# Designing a Minibinder Against a Thioredoxin-Fold Protein

The target is a thioredoxin fold domain-containing protein from Halobaculum.

Target sequence: MSVRLKDFYADWCGPCKTQDPILEELEEEYPDVDFEKVDVEEEQDIANQYQVRSLPTLVVENDDGVVERFVGVTQREDIEEALSSAGA

Starting binder: SLREEQIKLFLRVARFLLKFEEAETARNFARGHLGTPGQRRELKRKAKEAGGDVEKIHDEMVDIAENMNDLEEIKKALRRIIEKLKAMQ

A model of the two together, with the target as the first chain:
């Protein structure tokens, strides 16, 4: 099961900067999870596909599709629970 | 310079927000730019240091995020912000 976390962000998004260190720590702890940063200014088609309407937005997904979606700064515990549910 | 950086920041944000065809989405992304209460206060402090005209742009962005519900009103405000910023360059 391939597990991926998409981090939808923009350089001008203050709360995204609050989210970044949490994701950096998780990336070190979950080397088998693909942490993908999606710049909504550069990847508007992808942001639209995932119906991203505010920042930050995190999407946890696996081969079966979207497992969990988070809007706003999300704490490590909630993200870890979603990663586990996805198969990580 | 701080002034140049702040003008470029607001211009980039205003142009991005102008692309939306839903008022709530534009407002939500504006809130993302402004951040938490602490981040918003720091942004205002930097805008004030960059100049009174730049501080007014910050206040207009807050007004869009918090007080505007009509898409055309939001677009007009963003266009006005963009024109002011271009004149500051």
């Amino acid at each position: 099961m391939s597990v991926r976390l998409k981090d939808f962000y923009a350089d001008w998004c203050g709360p995204c900067k609050t989210q970044d260190p949490i994701l950096e720590e998780l990336e070190e702890e979950y080397p088998d999870v693909d942490f993908e940063k999606v710049d909504v200014e550069e990847e508007q088609d992808i942001a639209n596909q995932y119906q991203v309407r505010s920042l930050p937005t995190l999407v946890v997904e696996n081969d079966d599709g979207v497992v969990e979606r988070f809007v706003g700064v999300t704490q490590r515990e909630d993200i870890e629970e979603a990663l586990s549910s996805a198969g990580a | 310079s701080l002034r140049e950086e702040q003008i470029k920041l607001f211009l980039r944000v205003a142009r991005f927000l102008l692309k939306f065809e839903e008022a709530e989405t534009a407002r939500n992304f504006a809130r993302g730019h402004l951040g938490t209460p602490g981040q918003r206060r720091e942004l205002k402090r930097k805008a004030k240091e960059a100049g009174g005209d730049v501080e007014k742009i910050h206040d207009e962005m807050v007004d869009i995020a918090e007080n505007m519900n009509d898409l055309e009103e939001i677009k007009k405000a963003l266009r006005r912000i963009i024109e002011k910023l271009k004149a500051m360059q």

Every structure here is a computed model, and whether an edit strengthens, weakens or preserves binding was likewise judged by computation, not by experiment.

## G32A

The first candidate carries the edit G32A, on the binder's helix 2, and is predicted to boost binding by a large margin. In the starting design, G32 offers no side chain; its one modelled contact is a hydrogen bond between its backbone and that of the target's G14. A32 keeps that bond and adds a methyl group that packs against the target's C13, part of the WCGPC motif typical of thioredoxins. Nearby, the side chain of the binder's N28 gains a hydrogen bond to the backbone of the target's R53. A likely reason for the gain is that the methyl group fills a small space glycine leaves empty. G32A is carried forward, and the design that contains it becomes the template.

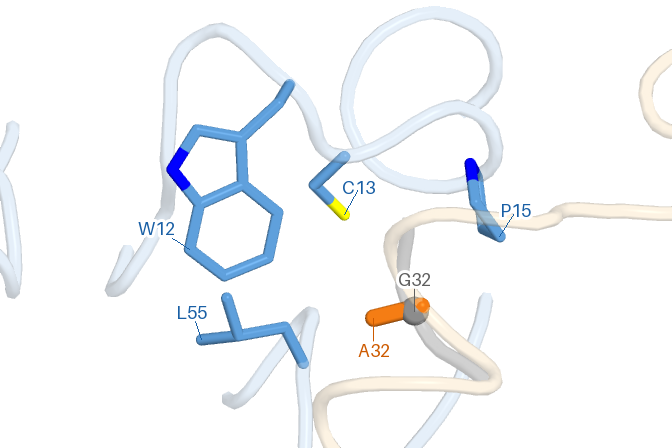
G32A in close-up, with the old side chain in gray, the new one in orange and the target's W12, C13, P15 and L55 in blue. The close-ups each come from a single predicted structure, whose polar contacts are dashed; only those that persist from model to model count as bonds in the text.

## A32W

Next, A32W puts the largest natural side chain at the same position, and the candidate ranks far worse than the template. A32 makes a small contact with the target's C13 and shares a backbone hydrogen bond with G14. The model cannot place W32 with confidence, so there are no dependable new contacts to describe. The bulk of the indole is the probable problem, since the template holds only a methyl group here. The template keeps A32.

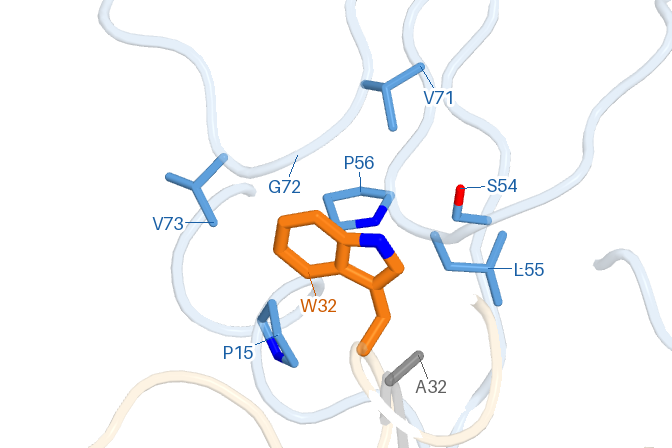
A32W in close-up, with the target's P15, S54, L55, P56, V71, G72 and V73.

## F29A

F29A, also on helix 2, is expected to hurt binding badly. In the template, the aromatic ring of F29 lies against four target residues: W12, R53, S54 and L55. Alanine cuts the side chain back to a single methyl group, and the model gives no reliable position for the residue. The simplest inference is that the target loses a broad nonpolar surface that alanine is too small to replace. F29 stays.

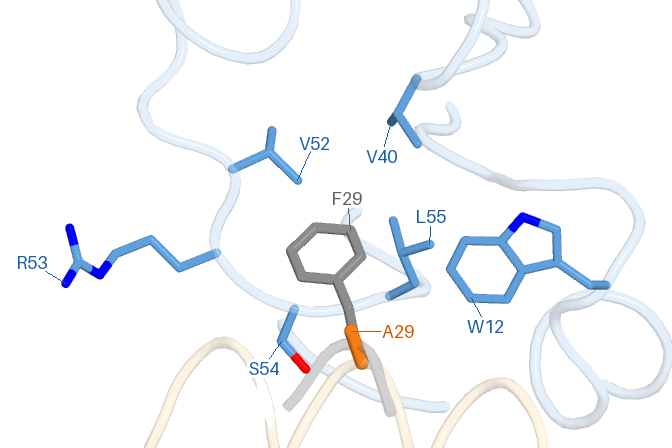
F29A in close-up, with the target's W12, V40, V52, R53, S54 and L55.

## A32V

A32V is a gentler enlargement than tryptophan, yet the candidate still underperforms the template in silico, by a clear but not extreme margin. V32 preserves the backbone hydrogen bond with the target's G14 and touches more of the target than A32 does, reaching W12 and L55 as well as C13. On contacts alone, this ought to look like an improvement. The ranking suggests that the extra methyl groups come at a cost in fit that a list of contacts doesn't show. The template is unchanged.

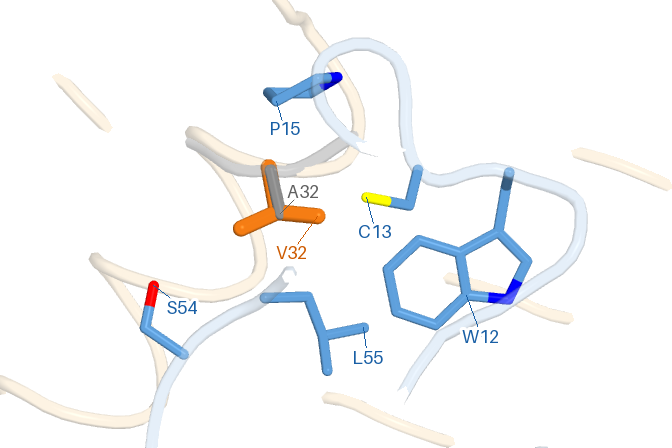
A32V in close-up, with the target's W12, C13, P15, S54 and L55.

## T25Q

With T25Q, near the start of helix 2, the candidate is inferior by the score. T25 packs against the target's R53, and so does Q25. The longer amide side chain therefore finds no new partner in the model, and the contacts don't explain the drop. One possibility is that glutamine, being more flexible, gives up more freedom when it is held at an interface. T25 is retained.

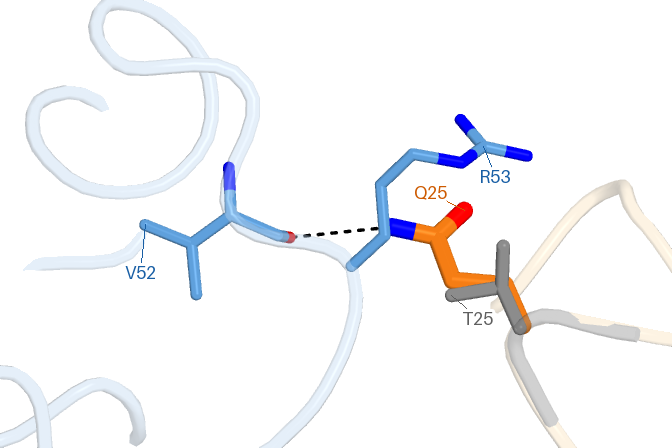
T25Q in close-up, with the target's V52 and R53.

## R12I and F29L

This candidate combines R12I on helix 1 with F29L on helix 2, and together they are predicted to diminish binding severely. In the template, the binder's R12 forms salt bridges with the target's D11 and E41 and packs on W12 and E41. I12 has no charge to offer those acids and only grazes W12 and E41. At the second site, L29 still reaches the target's W12, S54 and L55 but no longer R53, and the neighboring N28 loses its hydrogen bond to the R53 backbone. The binder's L9 picks up a contact with W12, which evidently doesn't compensate. Losing a positive charge beside two acidic residues is a plausible cause, but the edits were made together and their shares can't be separated. Neither is kept.

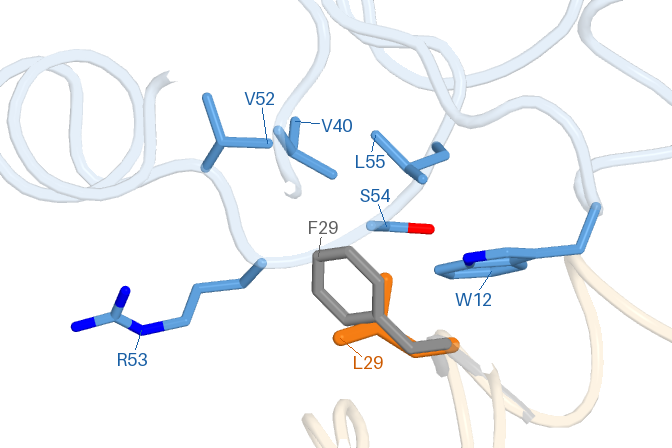
F29L in close-up, with the target's W12, V40, V52, R53, S54 and L55.

## K19E and Q39H

K19E on helix 1 is paired here with Q39H on helix 3, and the candidate ranks far below the template. K19 comes only loosely near the target's Q44, whereas E19 forms a hydrogen bond with it. In the template, the side chain of Q39 makes a hydrogen bond to the backbone of the target's G14 and also packs on that glycine; H39 keeps the packing but not the bond. So one polar contact appears as another vanishes. The lost bond to G14 may matter more, though the pairing leaves that unproven. Both positions revert.

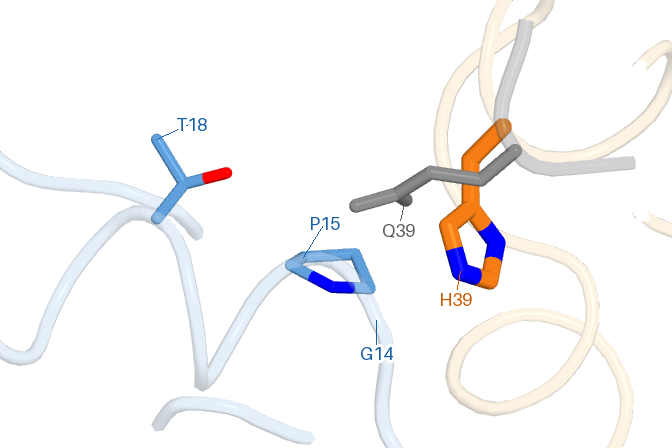
Q39H in close-up, with the target's G14, P15 and T18.

## A32L

A32L returns to helix 2 with a branched, nonpolar side chain, and binding is predicted to fall sharply. L32 packs on the target's P15, S54 and L55, but the contact with C13 and the backbone hydrogen bond with G14 both disappear. The surroundings shift too: the binder's R12 stops packing on the target's W12, N28 stops packing on S54, and K19 gains a contact with Q44. As with the other enlargements at this position, size is the likely culprit, here with the loss of a bond that A32 and V32 both keep. The template still has A32.

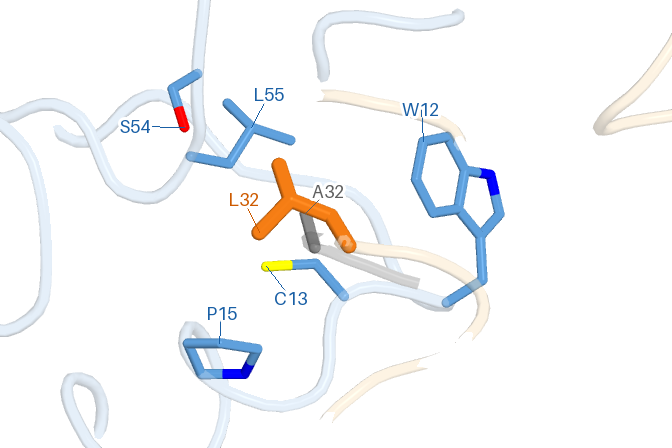
A32L in close-up, with the target's W12, C13, P15, S54 and L55.

## R12E

R12E reverses the charge at a helix 1 position facing the target's acidic residues, and the candidate is far inferior to the template. The salt bridges from R12 to the target's D11 and E41 are gone. E12 still packs on W12 and E41, but this now brings two negative charges close together. Elsewhere the binder's L9 gains a contact with W12, and Q39 a hydrogen bond to T18, without rescuing the prediction. Repulsion where there was attraction is the straightforward inference. R12 stays.

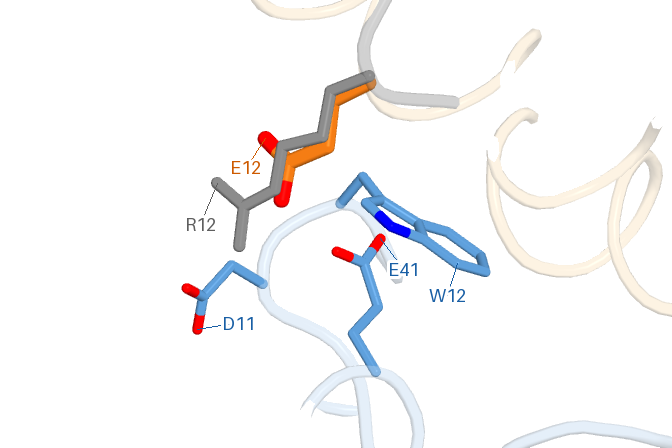
R12E in close-up, with the target's D11, W12 and E41.

## E22D

E22D shortens an acidic side chain in the loop between helices 1 and 2, and the candidate ranks level with the template. Both E22 and D22 form a salt bridge with the target's R53. The negative charge survives the edit, which probably explains why so little changes. With no gain to justify a swap, the template keeps E22.

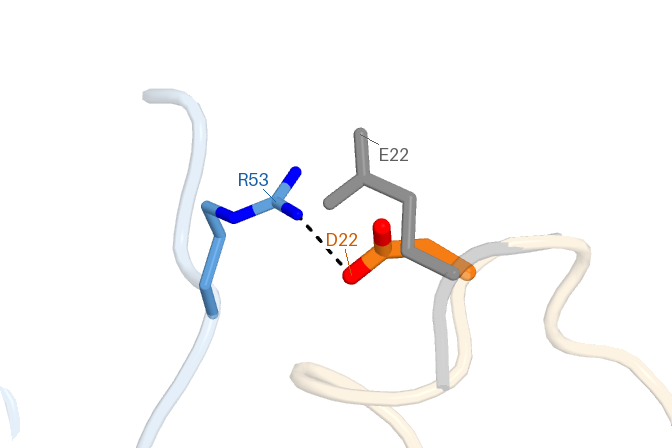
E22D in close-up, with the target's R53.

## K19H and G35F

In this candidate, K19H on helix 1 is joined by G35F in the loop after helix 2, and the pair is expected to hurt binding greatly. Neither original residue does much at the interface: K19 sits near the target's Q44 and G35 near P15, both only marginally in contact. Neither H19 nor F35 is positioned confidently, so the model can't show what replaces those contacts. Exchanging glycine for a bulky aromatic in a loop is a reasonable suspect, but the outcome belongs to the pair. Both edits are dropped.

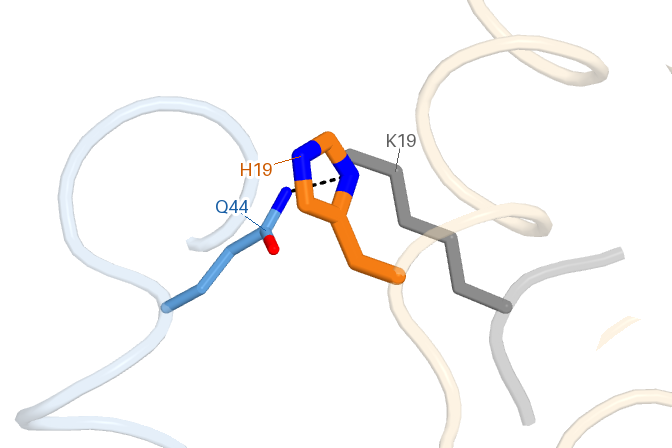
K19H in close-up, with the target's Q44.

## H33F and K48R

H33F on helix 2 comes together with K48R on helix 3, and this candidate outperforms the template in silico by a clear margin. H33 packs on the target's W12, and F33 does the same, so the list of contacts barely changes. Phenylalanine is less polar than histidine and so may be better suited to lying against a tryptophan. Neither K48 nor R48 has a lasting contact with the target, which makes H33F the more natural explanation, although no candidate tests it alone. Both edits are carried forward, and the template now holds A32, F33 and R48.

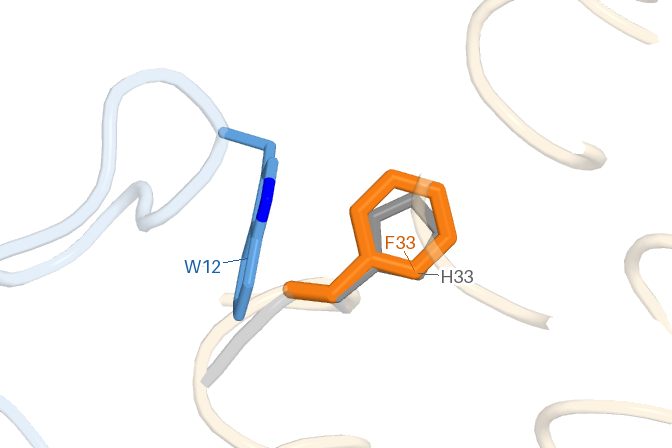
H33F in close-up, with the target's W12.

## A30L

A30L enlarges a helix 2 residue, and the candidate is predicted to bind about as well as the template. Neither A30 nor L30 makes a steady contact with the target. The one listed change lies elsewhere: the binder's R12 no longer packs on W12. A position facing away from the target can often accept a different side chain, which fits the flat result. The template keeps A30.

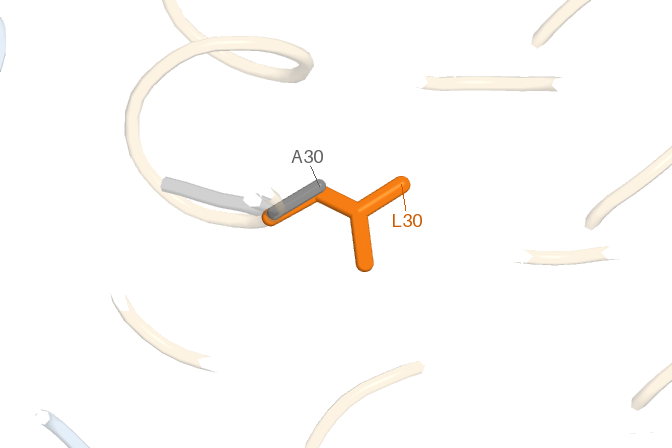
A30L in close-up, with no target residue near enough to be drawn.

## Q39Y

Q39Y tests an aromatic side chain on helix 3, and the candidate ranks worse than the template. Q39 both packs on the target's G14 and makes a side-chain hydrogen bond to its backbone. Y39 retains the packing but loses the bond, the same exchange seen with H39. A larger ring resting on a glycine apparently doesn't make up for the missing polar contact. Q39 remains.

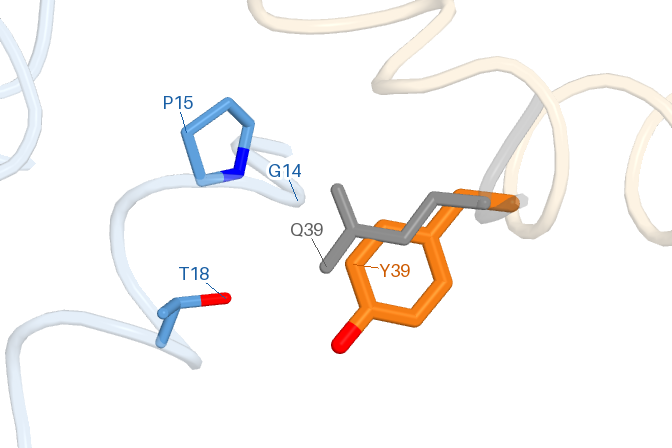
Q39Y in close-up, with the target's G14, P15 and T18.

## R12F

R12F trades the helix 1 arginine for an aromatic residue, and the candidate falls far behind the template. R12 has salt bridges to the target's D11 and E41 and packs on W12. F12 packs on W12 and E41, but it carries no charge, so both salt bridges are lost. The binder's A32 also loses its contact with C13. Ring-to-ring packing against W12 seems a poor substitute for a positive charge next to two acids. The template is left as it was.

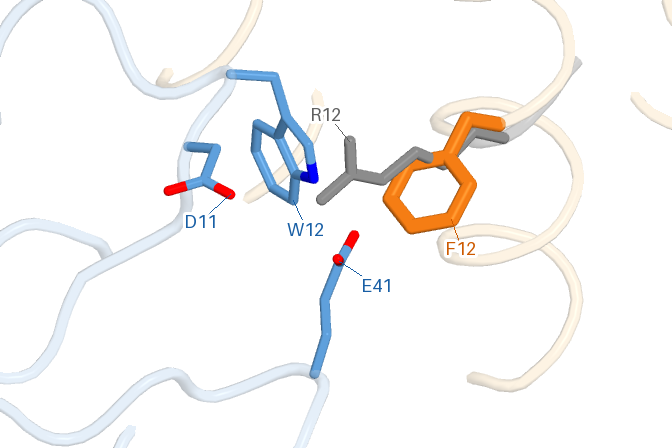
R12F in close-up, with the target's D11, W12 and E41.

## E73K

E73K reverses a charge on helix 5, and the ranking hardly moves. Neither E73 nor K73 has a steady contact with the target. In the new model the binder's R12 and F29 no longer pack on the target's W12, yet the prediction holds, a reminder that small differences between models shouldn't be overread. Distance from the target is the likely reason the charge matters so little. E73 is kept.

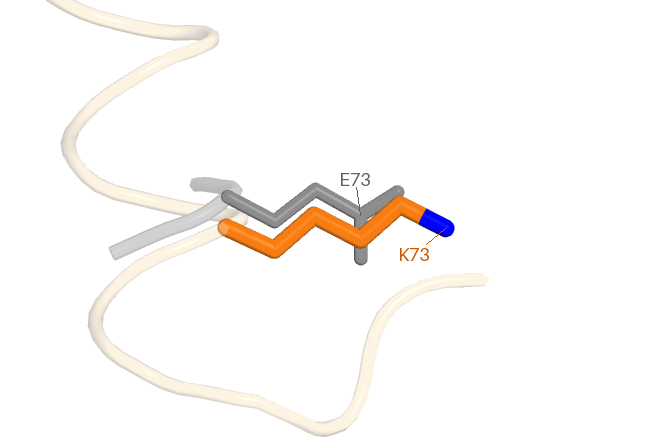
E73K in close-up, with no target residue near enough to be drawn.

## A32G and T36D

A32G, which restores the starting residue on helix 2, is coupled with T36D in the following loop, and the candidate ranks worse than the template. G32 keeps the backbone hydrogen bond with the target's G14 but has no side chain to pack on C13. Residue 36 comes only marginally near P15, whether threonine or aspartate. The binder's F29 also loses its contact with W12. The missing methyl group is a sensible explanation, in line with the gain from G32A, but T36D could contribute. Neither edit is adopted.

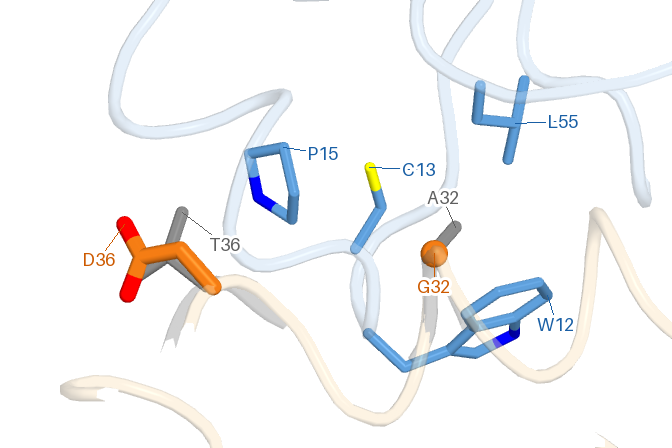
A32G and T36D in close-up, with the target's W12, C13, P15 and L55.

## The best design

The best design is the template holding G32A, H33F and K48R, and it is predicted to bind far better than the starting binder.

Best design: SLREEQIKLFLRVARFLLKFEEAETARNFARAFLGTPGQRRELKRKAREAGGDVEKIHDEMVDIAENMNDLEEIKKALRRIIEKLKAMQ

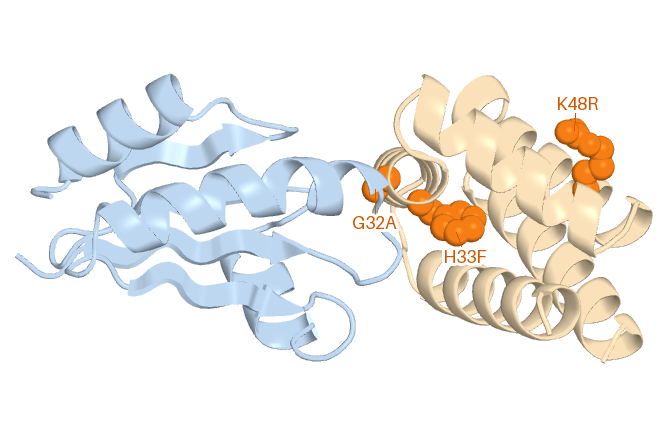
The whole final complex, with the target in pale blue, the binder in pale orange and the side chains that differ from the start as orange spheres.

## What this target wants from a binder

The predictions favor a binder whose first two helices meet the target around W12, with support from helix 3.

On helix 1, position 12 calls for a positive charge. The target's D11 and E41 lie within reach of R12, and the glutamate and phenylalanine tried there alone both rank far worse, as does isoleucine in a paired edit. Nonpolar or negative side chains are best avoided here.

On helix 2, position 32 needs to be small but not absent. Alanine is the best residue tried: valine costs something, leucine and tryptophan cost much more, and glycine ranks lower both in the start and, alongside T36D, in the later candidate. More contacts are not automatically better, as valine shows. Position 29 wants a large aromatic side chain to cover the target's R53 and L55; alanine is strongly disfavored, and leucine fares badly in company with R12I. Position 33 appears to suit phenylalanine against W12, with the caveat that K48R came with it. At position 25, threonine is preferred to glutamine.

In the loop between these helices, position 22 wants an acid to pair with the target's R53, and glutamate and aspartate serve equally well. On helix 3, position 39 favors glutamine, whose side chain bonds to the backbone of G14. Tyrosine ranks worse there, and histidine does so together with K19E.

Positions 30 and 73, away from the target, tolerate the changes tried, so they offer freedom but no evident gain. Positions 19, 35 and 36 were edited only in pairs, so their own preferences remain open.